Interviewer: A lone histidine sits on a strand among the helices and loops of this site. The target is PTS sugar transporter subunit IIA from an Omnitrophica bacterium: MGSKPIARSRIIFKMRLSEYIFENQIIVGLKSKKKKEVLAELLSLLIRLKKISPRSKQKIISALLARERLGSTALGQGIAIPHTRLEIIKKPLIVVGISKQGIDFDSLDGEPVFVIFLILSPKNLEGVHLKILAGISKILRDKYFLNRLKEASKPKQVKELIKAQEKSLGR

The starting binder is a nanobody, numbered sequentially along its chain: QVQLQESGGGLVQAGGSLRLSCAASGSISSLSGMGWYRQAPGKQREFVAISIGFLTEYAGSVKGRFTISRDNAKNTVYLQMNSLEPEDTAVYYCNVLDGDDEYWGQGTQVTVSA

Modelled complex:
Amino acid sequence: MGSKPIARSRIIFKMRLSEYIFENQIIVGLKSKKKKEVLAELLSLLIRLKKISPRSKQKIISALLARERLGSTALGQGIAIPHTRLEIIKKPLIVVGISKQGIDFDSLDGEPVFVIFLILSPKNLEGVHLKILAGISKILRDKYFLNRLKEASKPKQVKELIKAQEKSLGR
Amino acid sequence: QVQLQESGGGLVQAGGSLRLSCAASGSISSLSGMGWYRQAPGKQREFVAISIGFLTEYAGSVKGRFTISRDNAKNTVYLQMNSLEPEDTAVYYCNVLDGDDEYWGQGTQVTVSA
């Protein structure tokens, strides 16, 4: 296995974002207007769902901000994908947030953020973590889909839009 | 089908610098991942850096010394490697990650002498 040949085996099993994105981990109507505040708001949902301990909140915020200092995860076009890997996270966790008012998230295009995907991953699942990031980036390629997400009024709508977009790309 | 052409490897003394390039043929979205892995003799291939849109991710062992950049108009990703150490010696592979699809280059050798 010293070098990879040009011929390759494709993995038949596909990573599905819907396995990580649950209706109860979606917030429509984020209240925060700034980066640290919105990260805390998103983590508070995971605390209410008992997915993370309240004692871990500040450690997780610090790790997310440390990653942000290496370069903003606000991709432009109103999207941010704050993420980090932590030993205290045992399975990948995704929280989707929709802001109606916009969030100052240090976007490279200088515009507010309206759609946030928060991703927390275990330290030992780097490959899965990268595939989640790439999968989210792929579905966000479609501006029509993005506009539908920004306009969604309920978590169920967001969940169904993501499932439909993922299905259309898999065909 | 995406084909990847790597260049820029070579021999360099410790403390030196190299810049790797990888040009992709075919259609690649600016939101696809383009990046680098490396494999040292007798070791498993390990992640080095990736660019996904504006996002950049680095392995801890290269953070602060390596910088990934991308020219979407040319479908090309670059890896600037500074402050090279003998432990950076490896074959460096270009990688494209487009959802479930993954493509690899043939690799370019980087050798860092003491």

What meets that histidine?

Designer: The binder's CDR2 lies against it, His83, while CDR1 and CDR3 reach the target's helical Arg141. All structures and binding outcomes here are computer predictions, not measurements. Each variant is compared with the best design so far, the reference.

Interviewer: Take T56K in CDR2. Thr56 hydrogen-bonds through its backbone to the target's Arg67.

Designer: It ranks better and becomes the reference. Lys56 keeps that bond, while binder Asp101 and Glu102 gain salt bridges to target Lys138 and Lys131. The lysine adds no contact itself, so any benefit seems indirect.

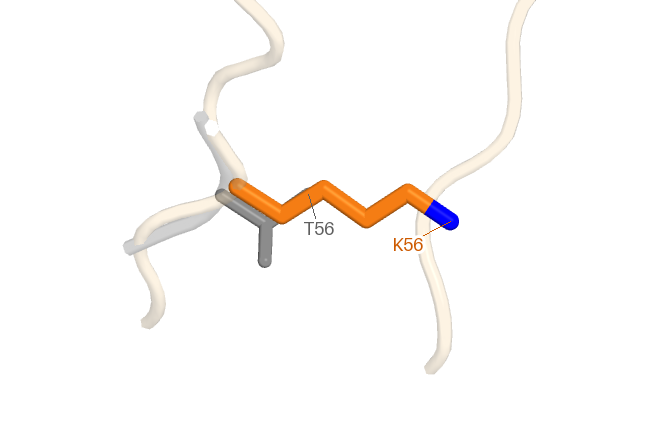
T56K, with the old side chain gray and the new orange; target residues, blue in other close-ups, are too distant to appear. Dashes in these pictures mark polar contacts in a single prediction; only those that persist from model to model count as bonds in the text.

Interviewer: What about S29A+L55Y? Ser29 in CDR1 touches target Arg141, and Leu55 in CDR2 nestles against Thr73, Leu75, Ile81 and His83.

Designer: Predicted affinity decreases sharply, and no reliable pose emerges. Tyrosine may be too bulky there, though either mutation could be responsible.

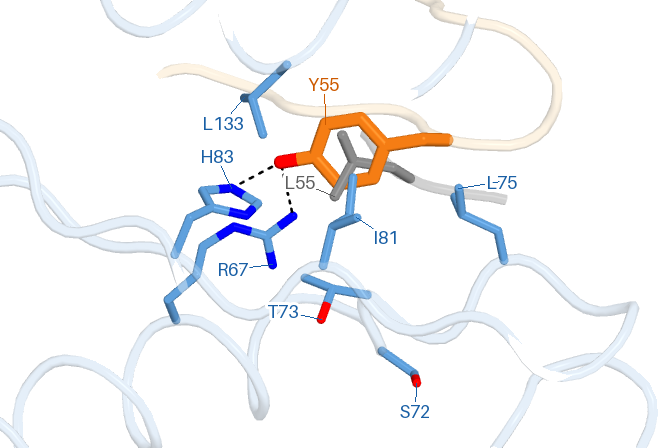
L55Y beside target Thr73, Leu75, Ile81 and His83.

Interviewer: And S29F alone, replacing that serine against Arg141?

Designer: It scores below the reference. Phe29 still touches the arginine, but binder Leu31 and Ser32 lose their contacts with it. The ring may disturb its neighbors in the loop.

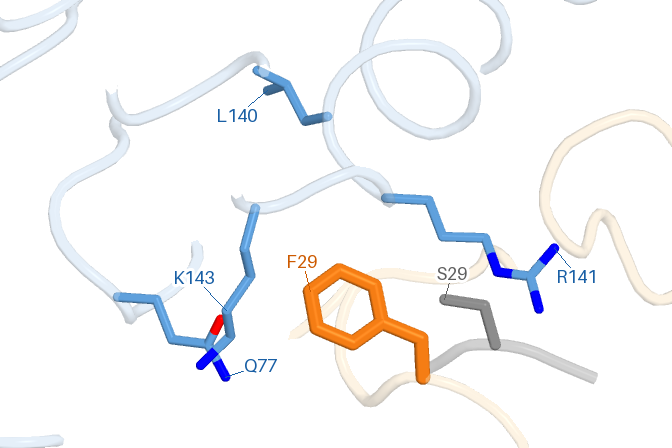
S29F near target Leu140 and Arg141.

Interviewer: How does I52R+D98L fare? Ile52 in CDR2 rests on target Leu133; Asp98 in CDR3 contacts Lys138 and forms a salt bridge with Arg141.

Designer: It is far less likely to bind, by the model, and has no dependable pose. Putting charge on a hydrophobic patch and removing a salt bridge could each be costly.

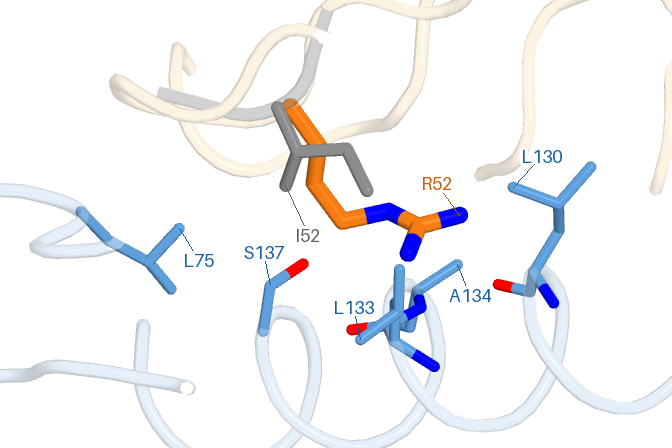
I52R laid onto the earlier pose, near target Leu130, Leu133 and Ala134.

Interviewer: Consider S29N+L97E. Ser29 meets Arg141, and Leu97 in CDR3 lies against the target's Lys131 and Ala134.

Designer: That ranks far worse. The pose shifts, with Asn29 still on Arg141 and Glu97 retaining only Ala134. Glutamate may suit this stretch of helix poorly despite the nearby lysine, but its effect isn't isolated.

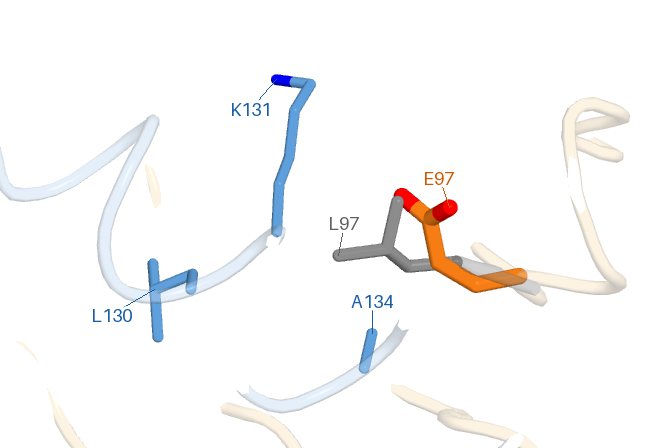
L97E beside target Leu130, Lys131 and Ala134.

Interviewer: What of S29F+L31P? Both old residues touch Arg141, and Leu31 also contacts target Leu75 and Ser137, with a backbone hydrogen bond to the latter.

Designer: Predicted affinity increases, making this the reference. The binder repositions: Phe29 has no stable contact, Pro31's backbone and Ser30 hydrogen-bond to Arg141, and Ile50 and Ile52 reach target Leu130. Since S29F alone ranks worse, proline probably helps by shaping CDR1, perhaps in concert with the phenylalanine.

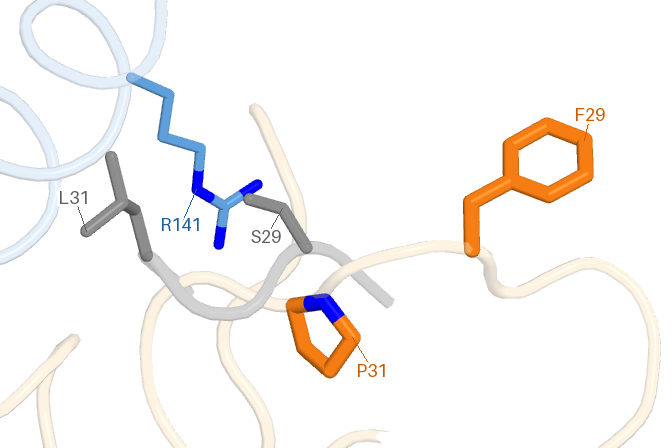
S29F+L31P near target Arg141, with the old binder laid onto the new pose.

Interviewer: Now E57W+E102L. Glu57 in CDR2 pairs with target Arg67, hydrogen-bonds to His83 and touches Leu130 and Leu133. Glu102 in CDR3 pairs with Lys131, touches Phe13 and bonds to Ile11's backbone.

Designer: It scores far below the reference, without a trustworthy pose. Neither replacement can form a salt bridge, which plausibly explains the drop.

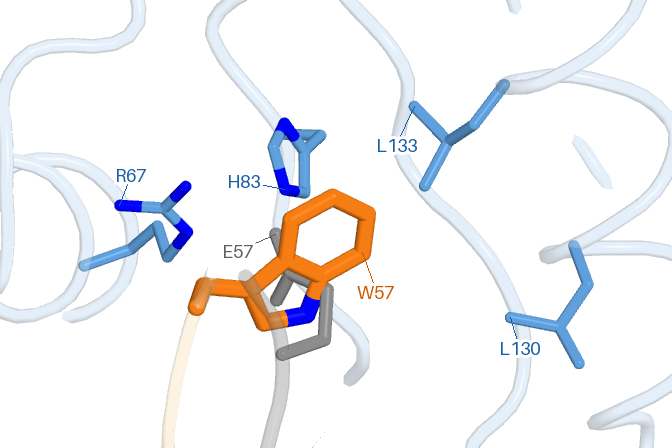
E57W among target Arg67, His83, Leu130 and Leu133.

Interviewer: What does I50V do? Ile50 in CDR2 sits against target Leu130.

Designer: The variant is less likely to bind, by the model. Val50 still reaches Leu130, but binder Glu57 loses it, and CDR3 loses bonds to target Arg10 and Phe13. The shorter side chain may support the interface less well.

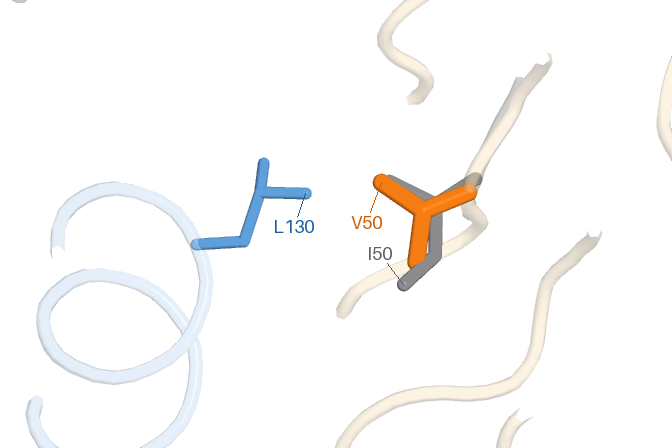
I50V beside target Leu130.

Interviewer: And E57V+L97N? Glu57 holds Arg67 and His83, while Leu97 now leans on target Phe13.

Designer: It ranks worse. Val57 touches only Leu130, and Asn97 moves to Lys131. Losing the glutamate's polar bonds is a likely cost, though the asparagine may contribute.

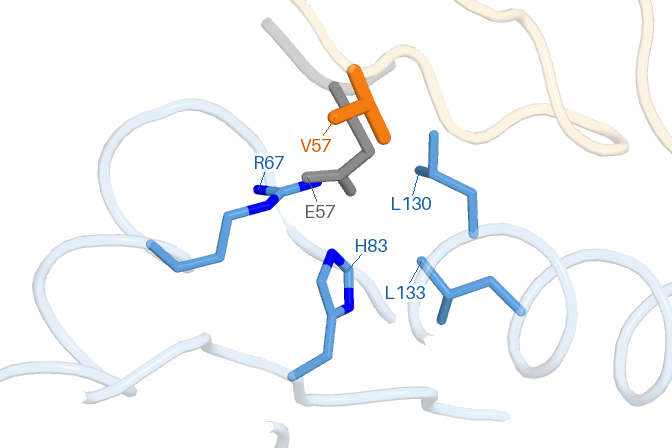
E57V near target Arg67, His83 and Leu130.

Interviewer: Take S30N+P31L. Ser30 hydrogen-bonds to Arg141 through side chain and backbone, Pro31 through backbone alone.

Designer: Predicted affinity decreases. Leu31 keeps the backbone bond, but Asn30 only grazes target Lys138 and Arg141. The pose shifts, and binder Ile50, Ile52 and Glu57 leave Leu130. That fits a shaping role for proline, without proving it.

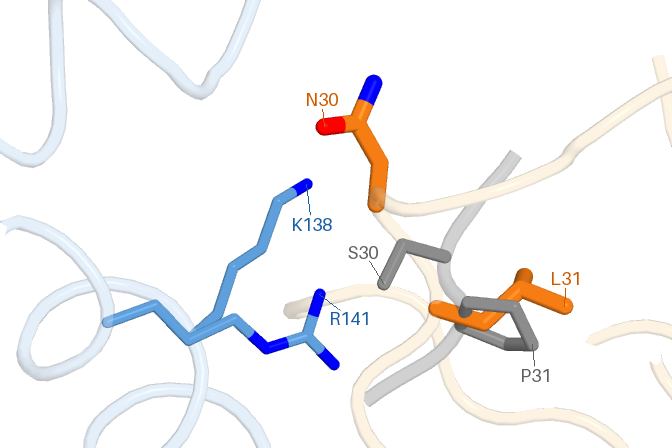
S30N+P31L beside target Lys138 and Arg141.

Interviewer: What about L55N by itself? Leu55 fits against the target's Thr73, Leu75 and His83.

Designer: It scores far below the reference. Asn55 hydrogen-bonds to Arg67 and keeps Thr73, but loses Leu75 and His83. A polar bond apparently cannot replace that hydrophobic packing.

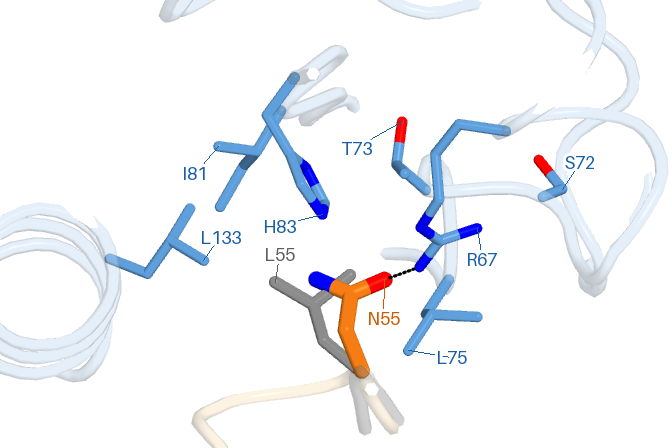
L55N among target Arg67, Thr73, Leu75 and His83.

Interviewer: And L55T, replacing the same leucine in that niche?

Designer: By the model, it is much less likely to bind. Thr55 also bonds to Arg67 but keeps none of leucine's packing. It is probably too short and polar to fill the space.

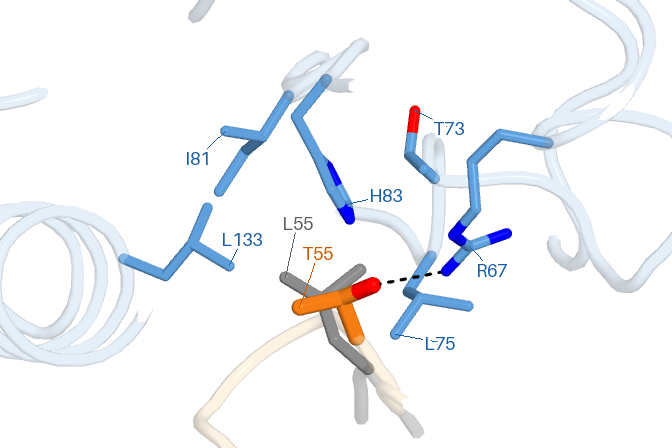
L55T near target Arg67, Thr73, Leu75 and His83.

Interviewer: How about E57L+G99N? Glu57 bridges Arg67 and His83; Gly99 in CDR3 just brushes target Phe13, Lys138 and Arg171.

Designer: It ranks far worse. Leu57 only rests against His83, Asn99 hydrogen-bonds to Lys138, and binder Leu55 slips off Leu75. The missing carboxylate is again a suspect, as is losing glycine's flexibility.

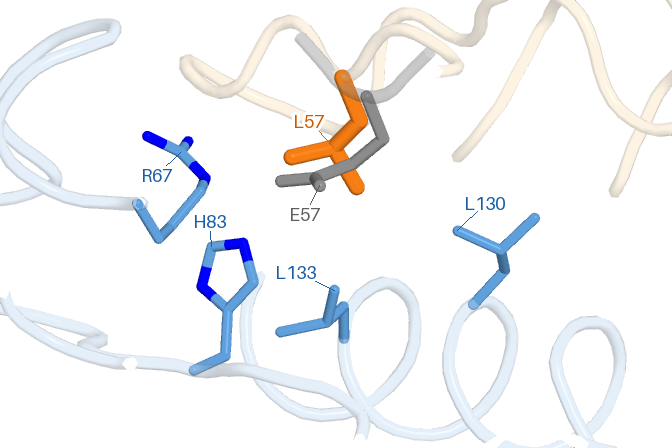
E57L beside target Arg67, His83 and Leu130.

Interviewer: Consider S30N+D100L. Ser30 bonds to Arg141, and Asp100 in CDR3 makes a backbone-to-backbone hydrogen bond with target Phe13.

Designer: This is more likely to bind, by the model, and becomes the reference. In a shifted pose, Asn30 keeps the backbone bond to Arg141, while Leu100 settles among target Met15, Arg16, Leu17, Lys131, Gly135 and Arg171. Burying leucine among these hydrophobic groups and long side-chain stems probably helps, although neither mutation appears alone.

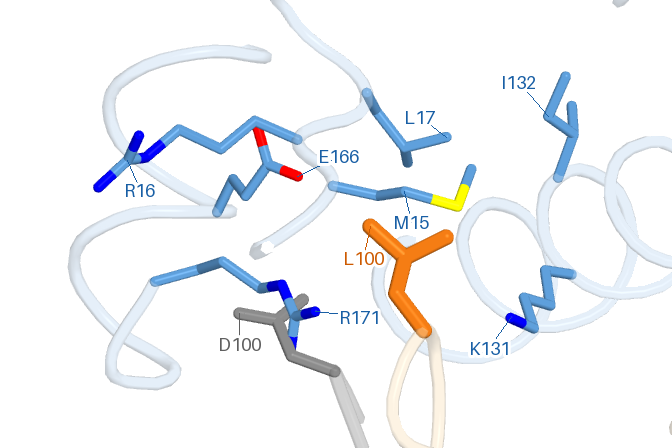
D100L among target Met15, Leu17, Lys131 and Arg171, with the old binder laid onto the new pose.

Interviewer: What happens with L55M+G99D? Leu55 contacts Thr73, Leu75 and His83, and Gly99 skims target Lys131, Ala134, Gly135 and Lys138.

Designer: Predicted affinity decreases steeply. The pose moves, Met55 retains only Thr73, and Asp99 scarcely reaches Lys138 and Arg171. Leucine's branched shape may matter, or the loop may need glycine.

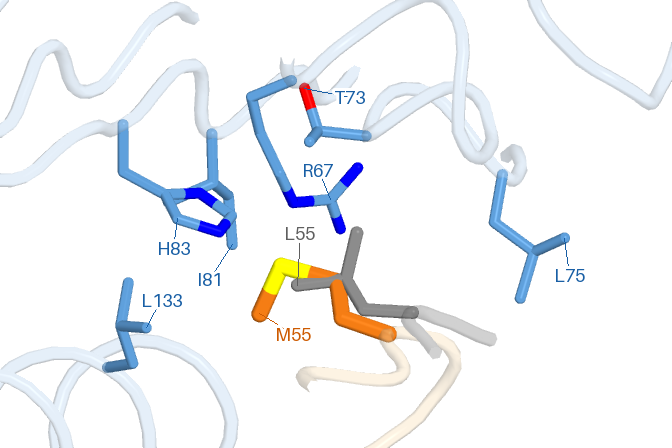
L55M near target Thr73, Leu75 and His83.

Interviewer: And I50L+G99T? Ile50 touches Leu130, and Gly99 lies lightly along the same target helix.

Designer: It scores far below the reference. Leu50 keeps Leu130 and Thr99 meets target Leu169, but as the pose shifts, binder Ile52 and Leu97 lose Leu130, and Leu100 loses Met15. A side chain at 99 may displace CDR3, though the change at 50 could also matter.

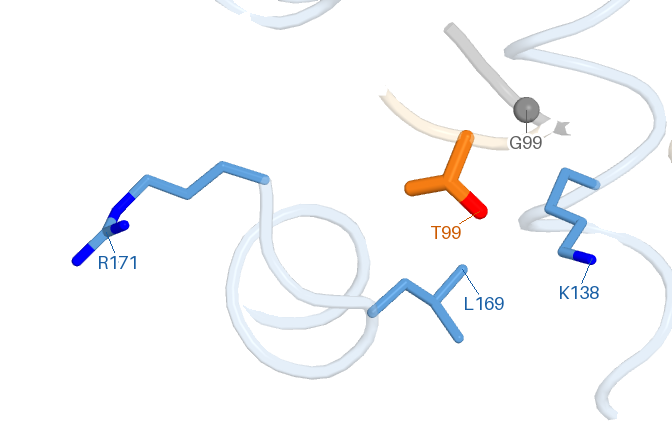
G99T near target Lys138, Leu169 and Arg171, with the old binder laid onto the new pose.

Interviewer: Which design comes out best overall?

Designer: The one carrying S29F+S30N+L31P+T56K+D100L, which ranks far better than the start and has a confidently predicted interface: QVQLQESGGGLVQAGGSLRLSCAASGSIFNPSGMGWYRQAPGKQREFVAISIGFLKEYAGSVKGRFTISRDNAKNTVYLQMNSLEPEDTAVYYCNVLDGLDEYWGQGTQVTVSA

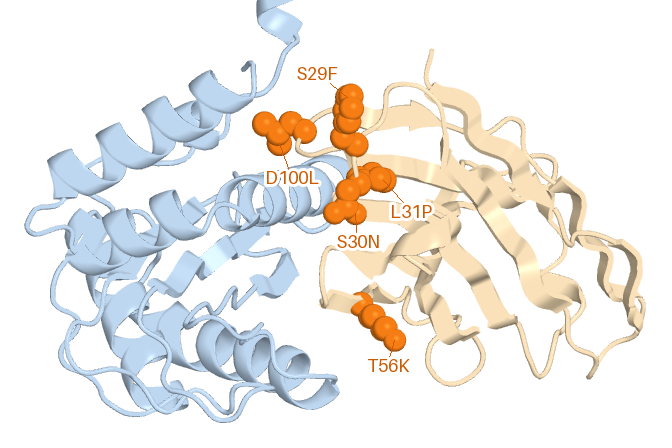
The final complex, target pale blue and binder pale orange, with side chains that differ from the start as orange spheres.

Interviewer: So what does this target want from a binder?

Designer: The predictions favor hydrophobic packing edged by acidic residues. Binder Leu55 fits against target Thr73, Leu75 and His83. Ile50, Ile52 and Leu97, with framework Phe47, cover the helix around target Leu130, and Leu100 fills the space beside Met15 and Leu17.

Around that core, binder Glu57 engages target Arg67 and His83, while Asp98, Asp101 and Glu102 pair with Lys138, Arg171 and Lys131. CDR1 holds Arg141 through its backbone, apparently helped by Pro31.

The clearest things to avoid are small polar residues at binder position 55 and shortening Ile50. Replacing Glu57 or Gly99, or putting polar side chains at 52 or 97, also looks unfavorable, though that evidence comes only from paired mutations.